A leucine on one of the target's helices presented a nonpolar side chain in the midst of acidic residues and tyrosines, and three residues of the starting nanobody converged on it. The target was a DUF3791 domain-containing protein from Eggerthellaceae, possibly a single domain of that protein. All structures and outcomes here came from computation, and none was checked by experiment.

Target sequence: MSPRQSDIADMKCWLLRLAQRRWRMPAVRVAQLFSEAGVYDYVTELYDLLHLSSYERALDDIETYLTAKGYSLC

Starting nanobody: QVQLVESGGGLVQAGGSLRLSCTASGYTSSILSLAWYRQAPGKERELVAAIINGSKRVYADSVKGRFTISRDNTKNTVSLQMDSLKPEDTAVYYCNAIGLSVSPSPIRRFWGQGTQVTVSS

Here is the predicted structure of the unmutated complex.
């Protein structure tokens, strides 16, 4: 695994943990949502942009993406 | 299908300015990001600036304070104002869009054909 691939994987792990805390969801449900909604692909494709801000701001972007895909996070 | 058309490249002296434009056409789903990348000969393509979710702007450290990205939502146009240009800014500049997709991949990436920017010393 390249350093870049490792950094992207680390960011995905941190975002899953932050989402779990922010949304009060078990990790398995957050991981299922991320997989089904394409959040992991979103993070990979936008990594160059997302890692330039805090992980909290990156999660805000993910919430906007999920809403655009038709997901509700209440 | 999405088409991205860049314009505004050219030759300019160091310290000068250029404004690049990119117009997206044929796009009917939500655009998640619009960005400018550049690639100098023998180097990897690198991010220059982007607008995420239509409002958040990010810049590479090498261009902060010199370049400004902006978007005209009514024309689906993203622009890059490049001021205080340096010879190291010489590259082919590419417009990039990421949008929602209904295909197996939930995200689609689109690239323009590029516009040459050359900064002479």
């Amino acid at each position: 695994m390249s350093p870049r691939q490792s950094d992207i994987a680390d960011m995905k792990c941190w975002l899953l943990r932050l989402a779990q805390r922010r949304w009060r969801m078990p990790a398995v449900r957050v991981a299922q949502l991320f997989s089904e909604a394409g959040v992991y692909d979103y993070v990979t494709e936008l990594y160059d942009l997302l890692h330039l801000s805090s992980y909290e701001r990156a999660l805000d972007d993910i919430e906007t993406y999920l809403t655009a895909k038709g997901y509700s996070l209440c | 299908q999405v088409q991205l058309v860049e314009s505004g490249g050219g030759l300019v002296q160091a310290g000068g300015s250029l404004r690049l434009s990119c117009t997206a056409s044929g796009y009917t789903s939500s655009i998640l990001s619009l960005a400018w990348y550049r690639q100098a000969p023998g180097k990897e393509r690198e991010l220059v600036a982007a607008i995420i979710n239509g409002s958040k702007r990010v810049y590479a450290d090498s261009v902060k304070g010199r370049f400004t990205i902006s978007r005209d939502n009514t024309k689906n146009t993203v622009s890059l104002q490049m001021d205080s240009l340096k010879p190291e800014d010489t590259a082919v500049y590419y417009c990039n869009a990421i949008g929602l997709s209904v295909s197996p991949s939930p995200i689609r990436r689109f690239w323009g054909q590029g516009t040459q920017v050359t900064v002479s010393s």

Residues are numbered sequentially along each chain, without an antibody numbering scheme. The central leucine was target Leu49, covered by binder Leu47, Ala50 and Ile52. Each design was made from, and compared with, the best sequence up to that point, called the parent sequence. Changes always refer to the binder.

## Design 1: Leu32 to Phe

Changing Leu32 to Phe in CDR1 was predicted to be strongly deleterious. The leucine had only grazed target Tyr42 and Tyr65, yet with phenylalanine the complex could not be modelled reliably. A rigid ring may have needed more room than the tyrosines allowed.

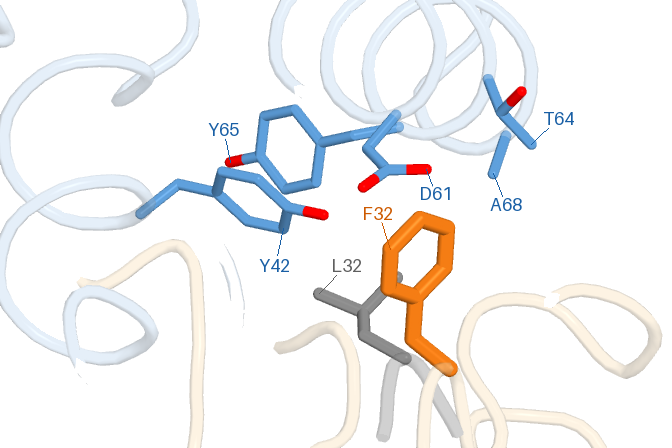
Leu32 to Phe near target Tyr42 and Tyr65, with the old side chain gray, the new one orange and target residues blue. The close-ups each come from a single predicted structure, whose polar contacts are dashed; the text counts only contacts that most of the models share.

## Design 2: Ile98 to Val

Ile98 to Val, in CDR3, was predicted to be neutral. Both side chains rested against target Leu46, so the extra carbon of isoleucine apparently added little. The parent sequence was retained.

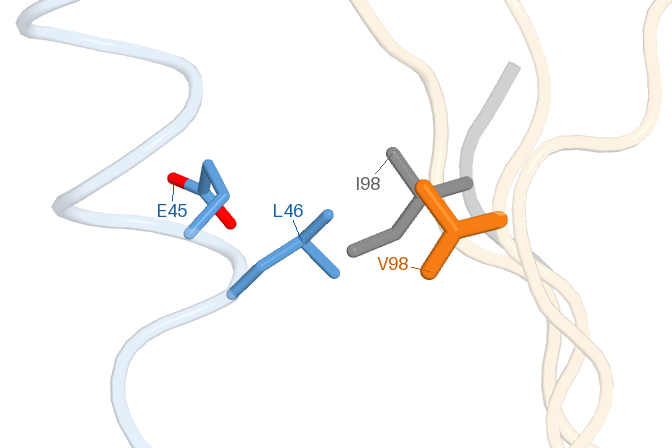
Ile98 to Val beside target Glu45 and Leu46.

## Design 3: Leu32 to Val

With Leu32 changed to Val, predicted affinity fell, though less steeply than with Phe. No dependable pose emerged. Excess bulk could not explain this loss, and the shorter valine may instead have failed to reach target Tyr42 and Tyr65.

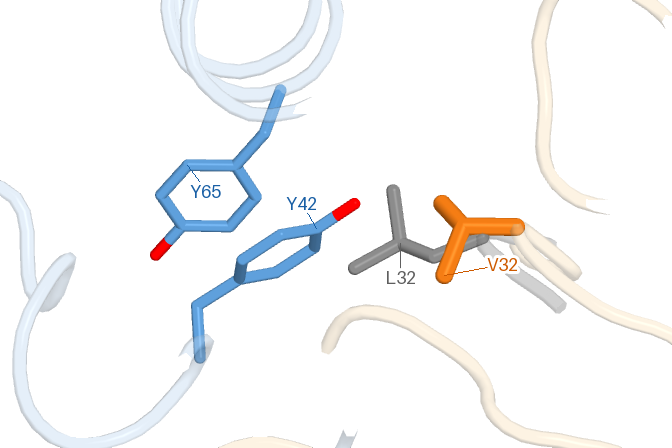
Leu32 to Val with target Tyr42 and Tyr65.

## Design 4: Ala50 to Pro

Ala50 to Pro, in CDR2, left the score essentially level and was not adopted. Proline covered target Leu49 as alanine had. Nearby, the salt bridge to target Asp61 passed from binder Lys56 to binder Arg57, which also pressed against the like-charged Arg57 of the target. These shifts may have offset one another.

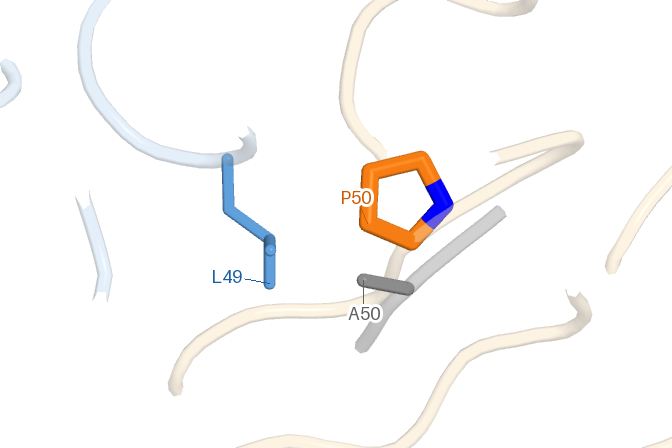
Ala50 to Pro against target Leu49.

## Design 5: Leu100 to Tyr and Ile107 to Lys

Two CDR3 changes, Leu100 to Tyr and Ile107 to Lys, made the modelled interface deteriorate sharply. Leu100 had lain against target Tyr65, Ala68 and Lys69, and Ile107 against Tyr42 and Glu45. The new design had no trustworthy pose. Both changes brought polar groups into packing positions, but their effects could not be separated.

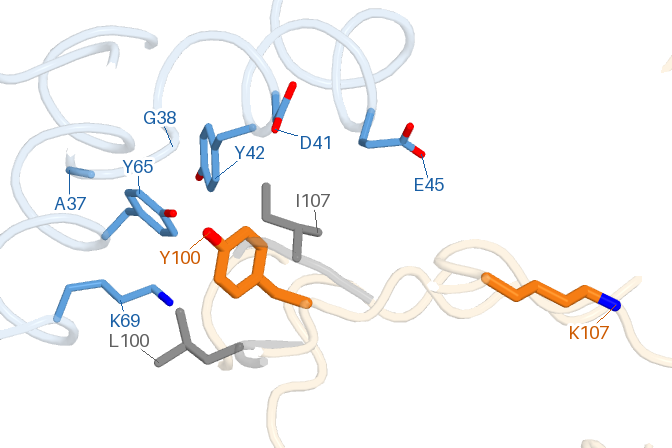
Leu100 to Tyr and Ile107 to Lys, with target Asp41, Tyr42, Glu45, Tyr65 and Lys69 among the residues drawn.

## Design 6: Asn53 to Met and Arg109 to Tyr

Asn53 to Met in CDR2, together with Arg109 to Tyr in CDR3, was predicted to weaken binding greatly. Asn53 had hydrogen-bonded to target Asp61 and touched Thr64, while Arg109 had held Glu45 by a salt bridge and a hydrogen bond to its backbone. The binder's placement became uncertain. Methionine lacks a hydrogen-bond donor and tyrosine a positive charge, so either could have been responsible.

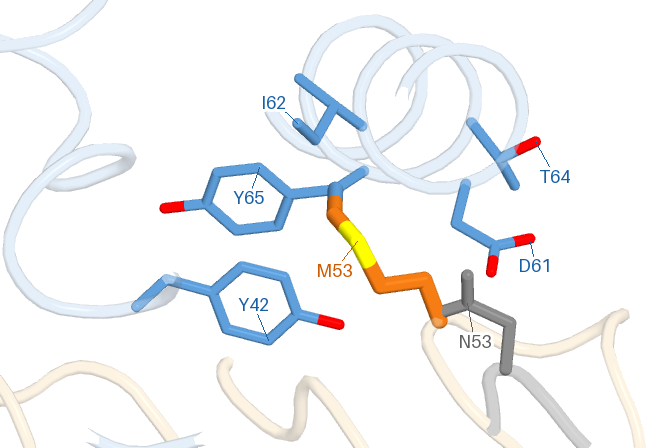
Asn53 to Met near target Asp61, Thr64 and Tyr65.

## Design 7: Leu100 to Phe

Predicted affinity held steady when Leu100 was changed to Phe. The ring kept the contacts with target Tyr65 and Lys69 but not Ala68, and framework Tyr37 of the binder gained a hydrogen bond to target Asp48. An aromatic ring thus seemed tolerable here, although the parent sequence stayed in place.

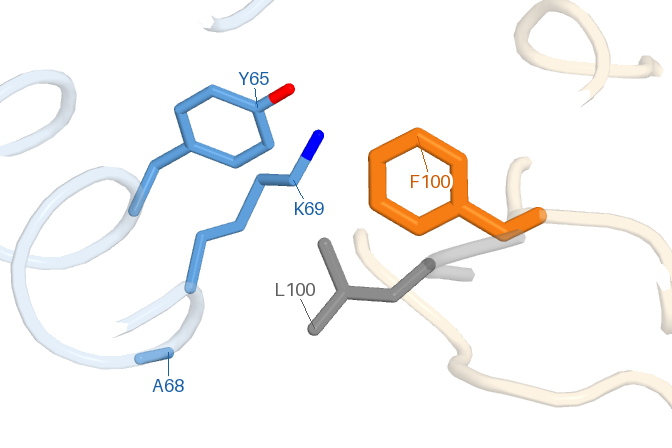
Leu100 to Phe beside target Tyr65, Ala68 and Lys69.

## Design 8: Asn53 to Phe and Leu100 to Ile

The combination of Asn53 to Phe and Leu100 to Ile was far inferior by the score. It yielded no credible pose in which to inspect the former contacts around target Asp61 and Tyr65. Both designs with a hydrophobic residue at position 53 had now fared badly, which cast suspicion on that choice, but neither isolated it.

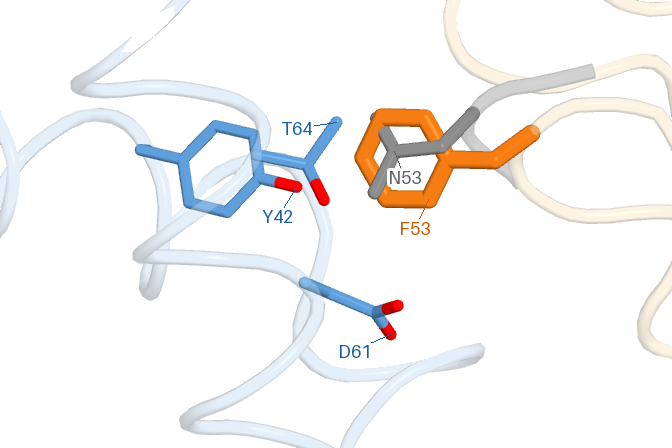
Asn53 to Phe near target Tyr42, Asp61 and Thr64.

## Design 9: Leu32 to Tyr

Leu32 to Tyr caused a steep fall in predicted affinity. As with Phe, the light contact with target Tyr42 and Tyr65 gave way to an unresolved binding mode. The hydroxyl offered no rescue, consistent with a space poorly suited to rings.

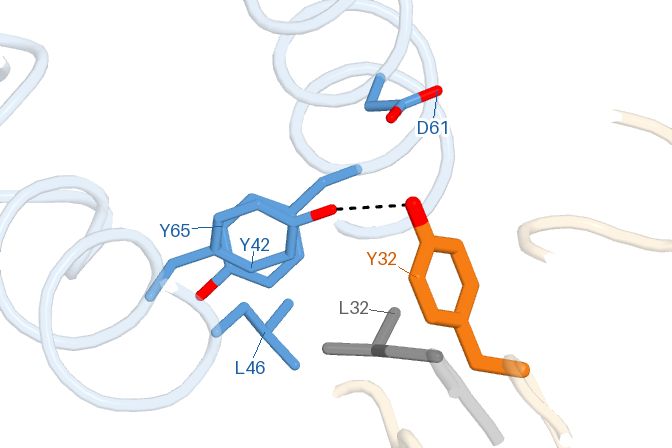
Leu32 to Tyr among target Tyr42, Leu46, Asp61 and Tyr65.

## Design 10: Gly99 to Val

Gly99 to Val, in CDR3, was predicted to be beneficial, and this design became the parent sequence. Neither residue made a lasting contact with the target. Binder Tyr37 gained a hydrogen bond to target Asp48, while Asn53 lost its bond to Asp61 and Leu100 its contact with Ala68. These exchanges did not clearly explain the gain. Valine may have helped by restricting a flexible backbone.

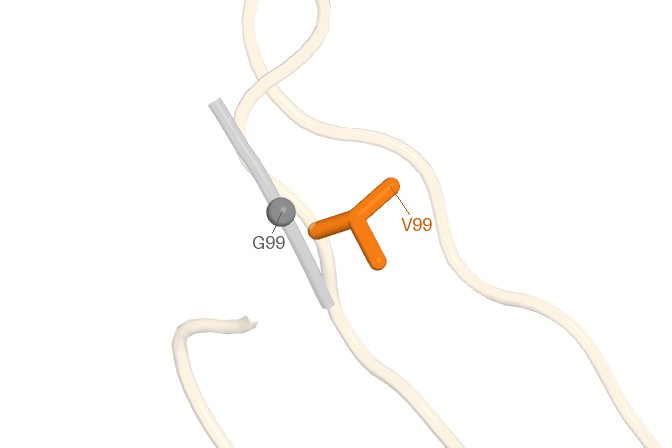
Gly99 to Val, with no target residue close enough to be drawn.

## Design 11: Ile52 to Leu and Ile98 to Tyr

When Ile52 in CDR2 was changed to Leu and Ile98 to Tyr, the modelled interface deteriorated severely. Ile52 had packed against target Leu49 and Asp61, and Ile98 against Leu46. No reliable arrangement replaced these contacts. Altered branching at position 52, a ring at 98, or both may have spoiled the fit over the two leucines.

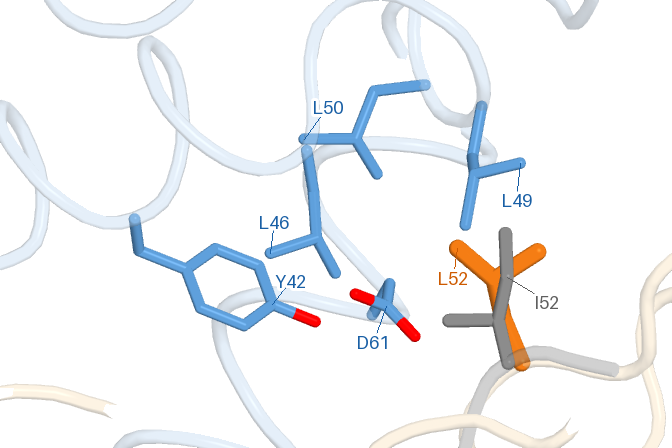
Ile52 to Leu near target Leu46, Leu49, Leu50 and Asp61.

## Design 12: Ile98 to Arg

Ile98 to Arg was predicted to strengthen binding and was carried forward. Arginine preserved the packing against target Leu46 and added a salt bridge to Asp48 and a hydrogen bond to the backbone of Glu45. Its flexible hydrocarbon stem probably stood in for isoleucine, while its charged tip reached partners that neither isoleucine nor valine could bond to.

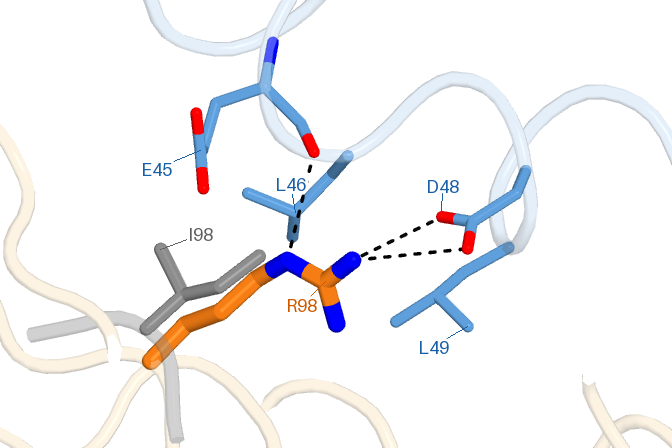
Ile98 to Arg with target Glu45, Leu46, Asp48 and Leu49.

## Design 13: Leu32 to Ile

Leu32 to Ile made no appreciable difference to predicted affinity, and leucine was kept. In this parent sequence Leu32 sat against target Tyr42 and Tyr65, whereas isoleucine met Tyr42 and Leu46. Binder Asn53 also lost a hydrogen bond to the backbone of target Asp61. Set beside the earlier results for Val, Phe and Tyr, this suggested a need for an aliphatic group of leucine's size.

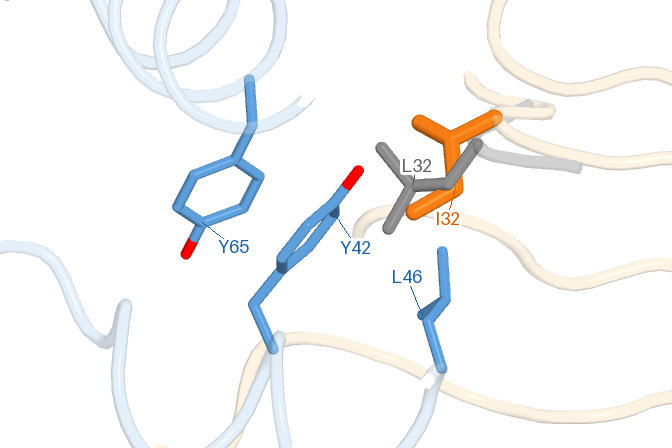
Leu32 to Ile among target Tyr42, Leu46 and Tyr65.

## Design 14: Lys56 to His and Pro104 to Gly

The modelled interface improved with Lys56 to His in CDR2 and Pro104 to Gly in CDR3, and both entered the parent sequence. Lys56 had formed a salt bridge with target Asp61 and a hydrogen bond with Ser53. Histidine gave these up but packed against, and hydrogen-bonded to, both Arg57 and Asp61 of the target, plausibly because its ring can accept as well as donate a bond. Pro104 had made no persistent contact, whereas the glycine backbone bonded to target Lys69. The credit could not be divided between the two changes.

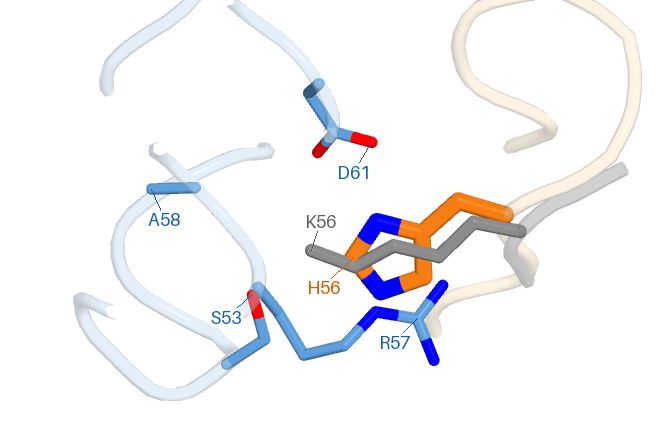
Lys56 to His beside target Ser53, Arg57 and Asp61.

## Design 15: Val102 to Pro

Changing Val102 to Pro in CDR3 was predicted to be neutral and was not retained. Neither residue engaged the target steadily, and the loop evidently accommodated proline's constraint.

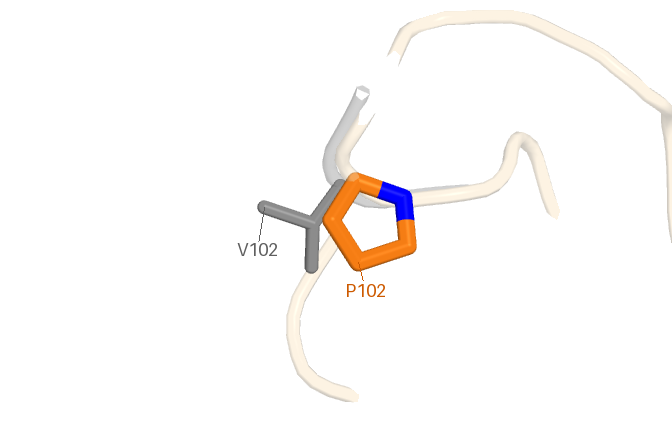
Val102 to Pro, with no target residue near enough to appear.

## Design 16: Ser105 to Asn

Ser105 to Asn, also in CDR3, was neither superior nor inferior by the score, so serine remained. Serine had brushed target Asp41, and asparagine brushed Lys69 as well. Such glancing contacts probably contributed little.

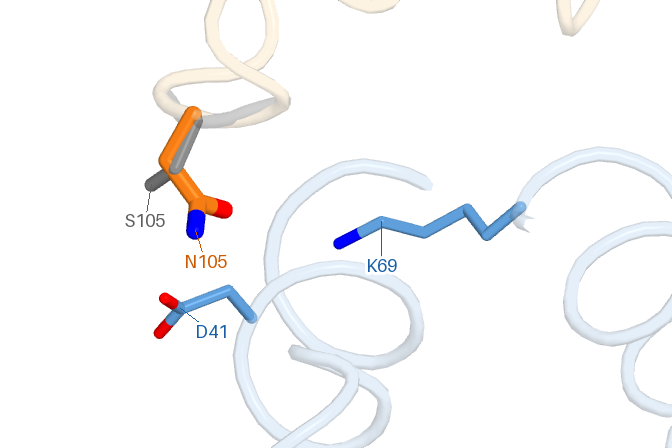
Ser105 to Asn near target Asp41 and Lys69.

## Design 17: Leu100 to Asn

With Leu100 changed to Asn, predicted affinity was about the same, and the parent sequence stood. Leucine's packing against target Tyr65 and Lys69 dwindled to a faint touch. Since Phe had also been tolerated, this position seemed to depend little on a particular side chain.

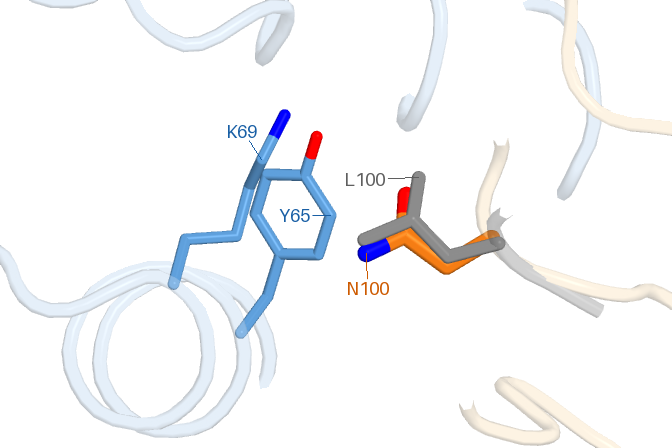
Leu100 to Asn beside target Tyr65 and Lys69.

## What the target favored

The best sequence was design 14, carrying Lys56 to His, Ile98 to Arg, Gly99 to Val and Pro104 to Gly. It was far superior to the start by the score, and its interface was predicted with confidence.

Final nanobody: QVQLVESGGGLVQAGGSLRLSCTASGYTSSILSLAWYRQAPGKERELVAAIINGSHRVYADSVKGRFTISRDNTKNTVSLQMDSLKPEDTAVYYCNARVLSVSGSPIRRFWGQGTQVTVSS

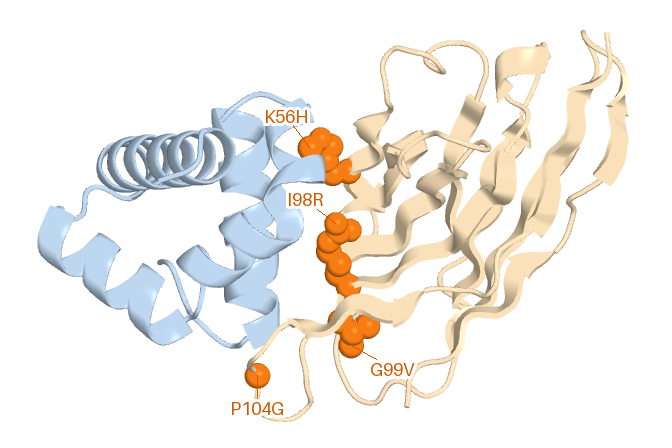
The final complex, with the target pale blue, the binder pale orange and side chains that differ from the start as orange spheres.

The predictions favored a nonpolar center with polar bonds around it. Binder Leu47, Ala50 and Ile52 covered target Leu49, Val58 met Leu52, and Ile107 lay on Tyr42 and Glu45. Position 32 preferred Leu or Ile against target Tyr42. Position 98 did best with arginine, which combined packing on target Leu46 and Leu49 with a salt bridge to Asp48. Binder Tyr37 also bonded to Asp48, and Arg109 paired with Glu45.

Around target Asp61, the favored design used the hydrogen-bonding side chains of Asn53 and His56, the latter supported only in combination with Gly104. Valine was preferred to glycine at binder position 99 despite making no steady contact, while positions 100, 102 and 105 tolerated the single changes tried.

The predictions argued most directly against an aromatic ring or the shorter valine at position 32. On the less certain evidence of paired changes, they also discouraged hydrophobic replacements for Asn53, tyrosine at 98 or 109, leucine at 52 and lysine at 107.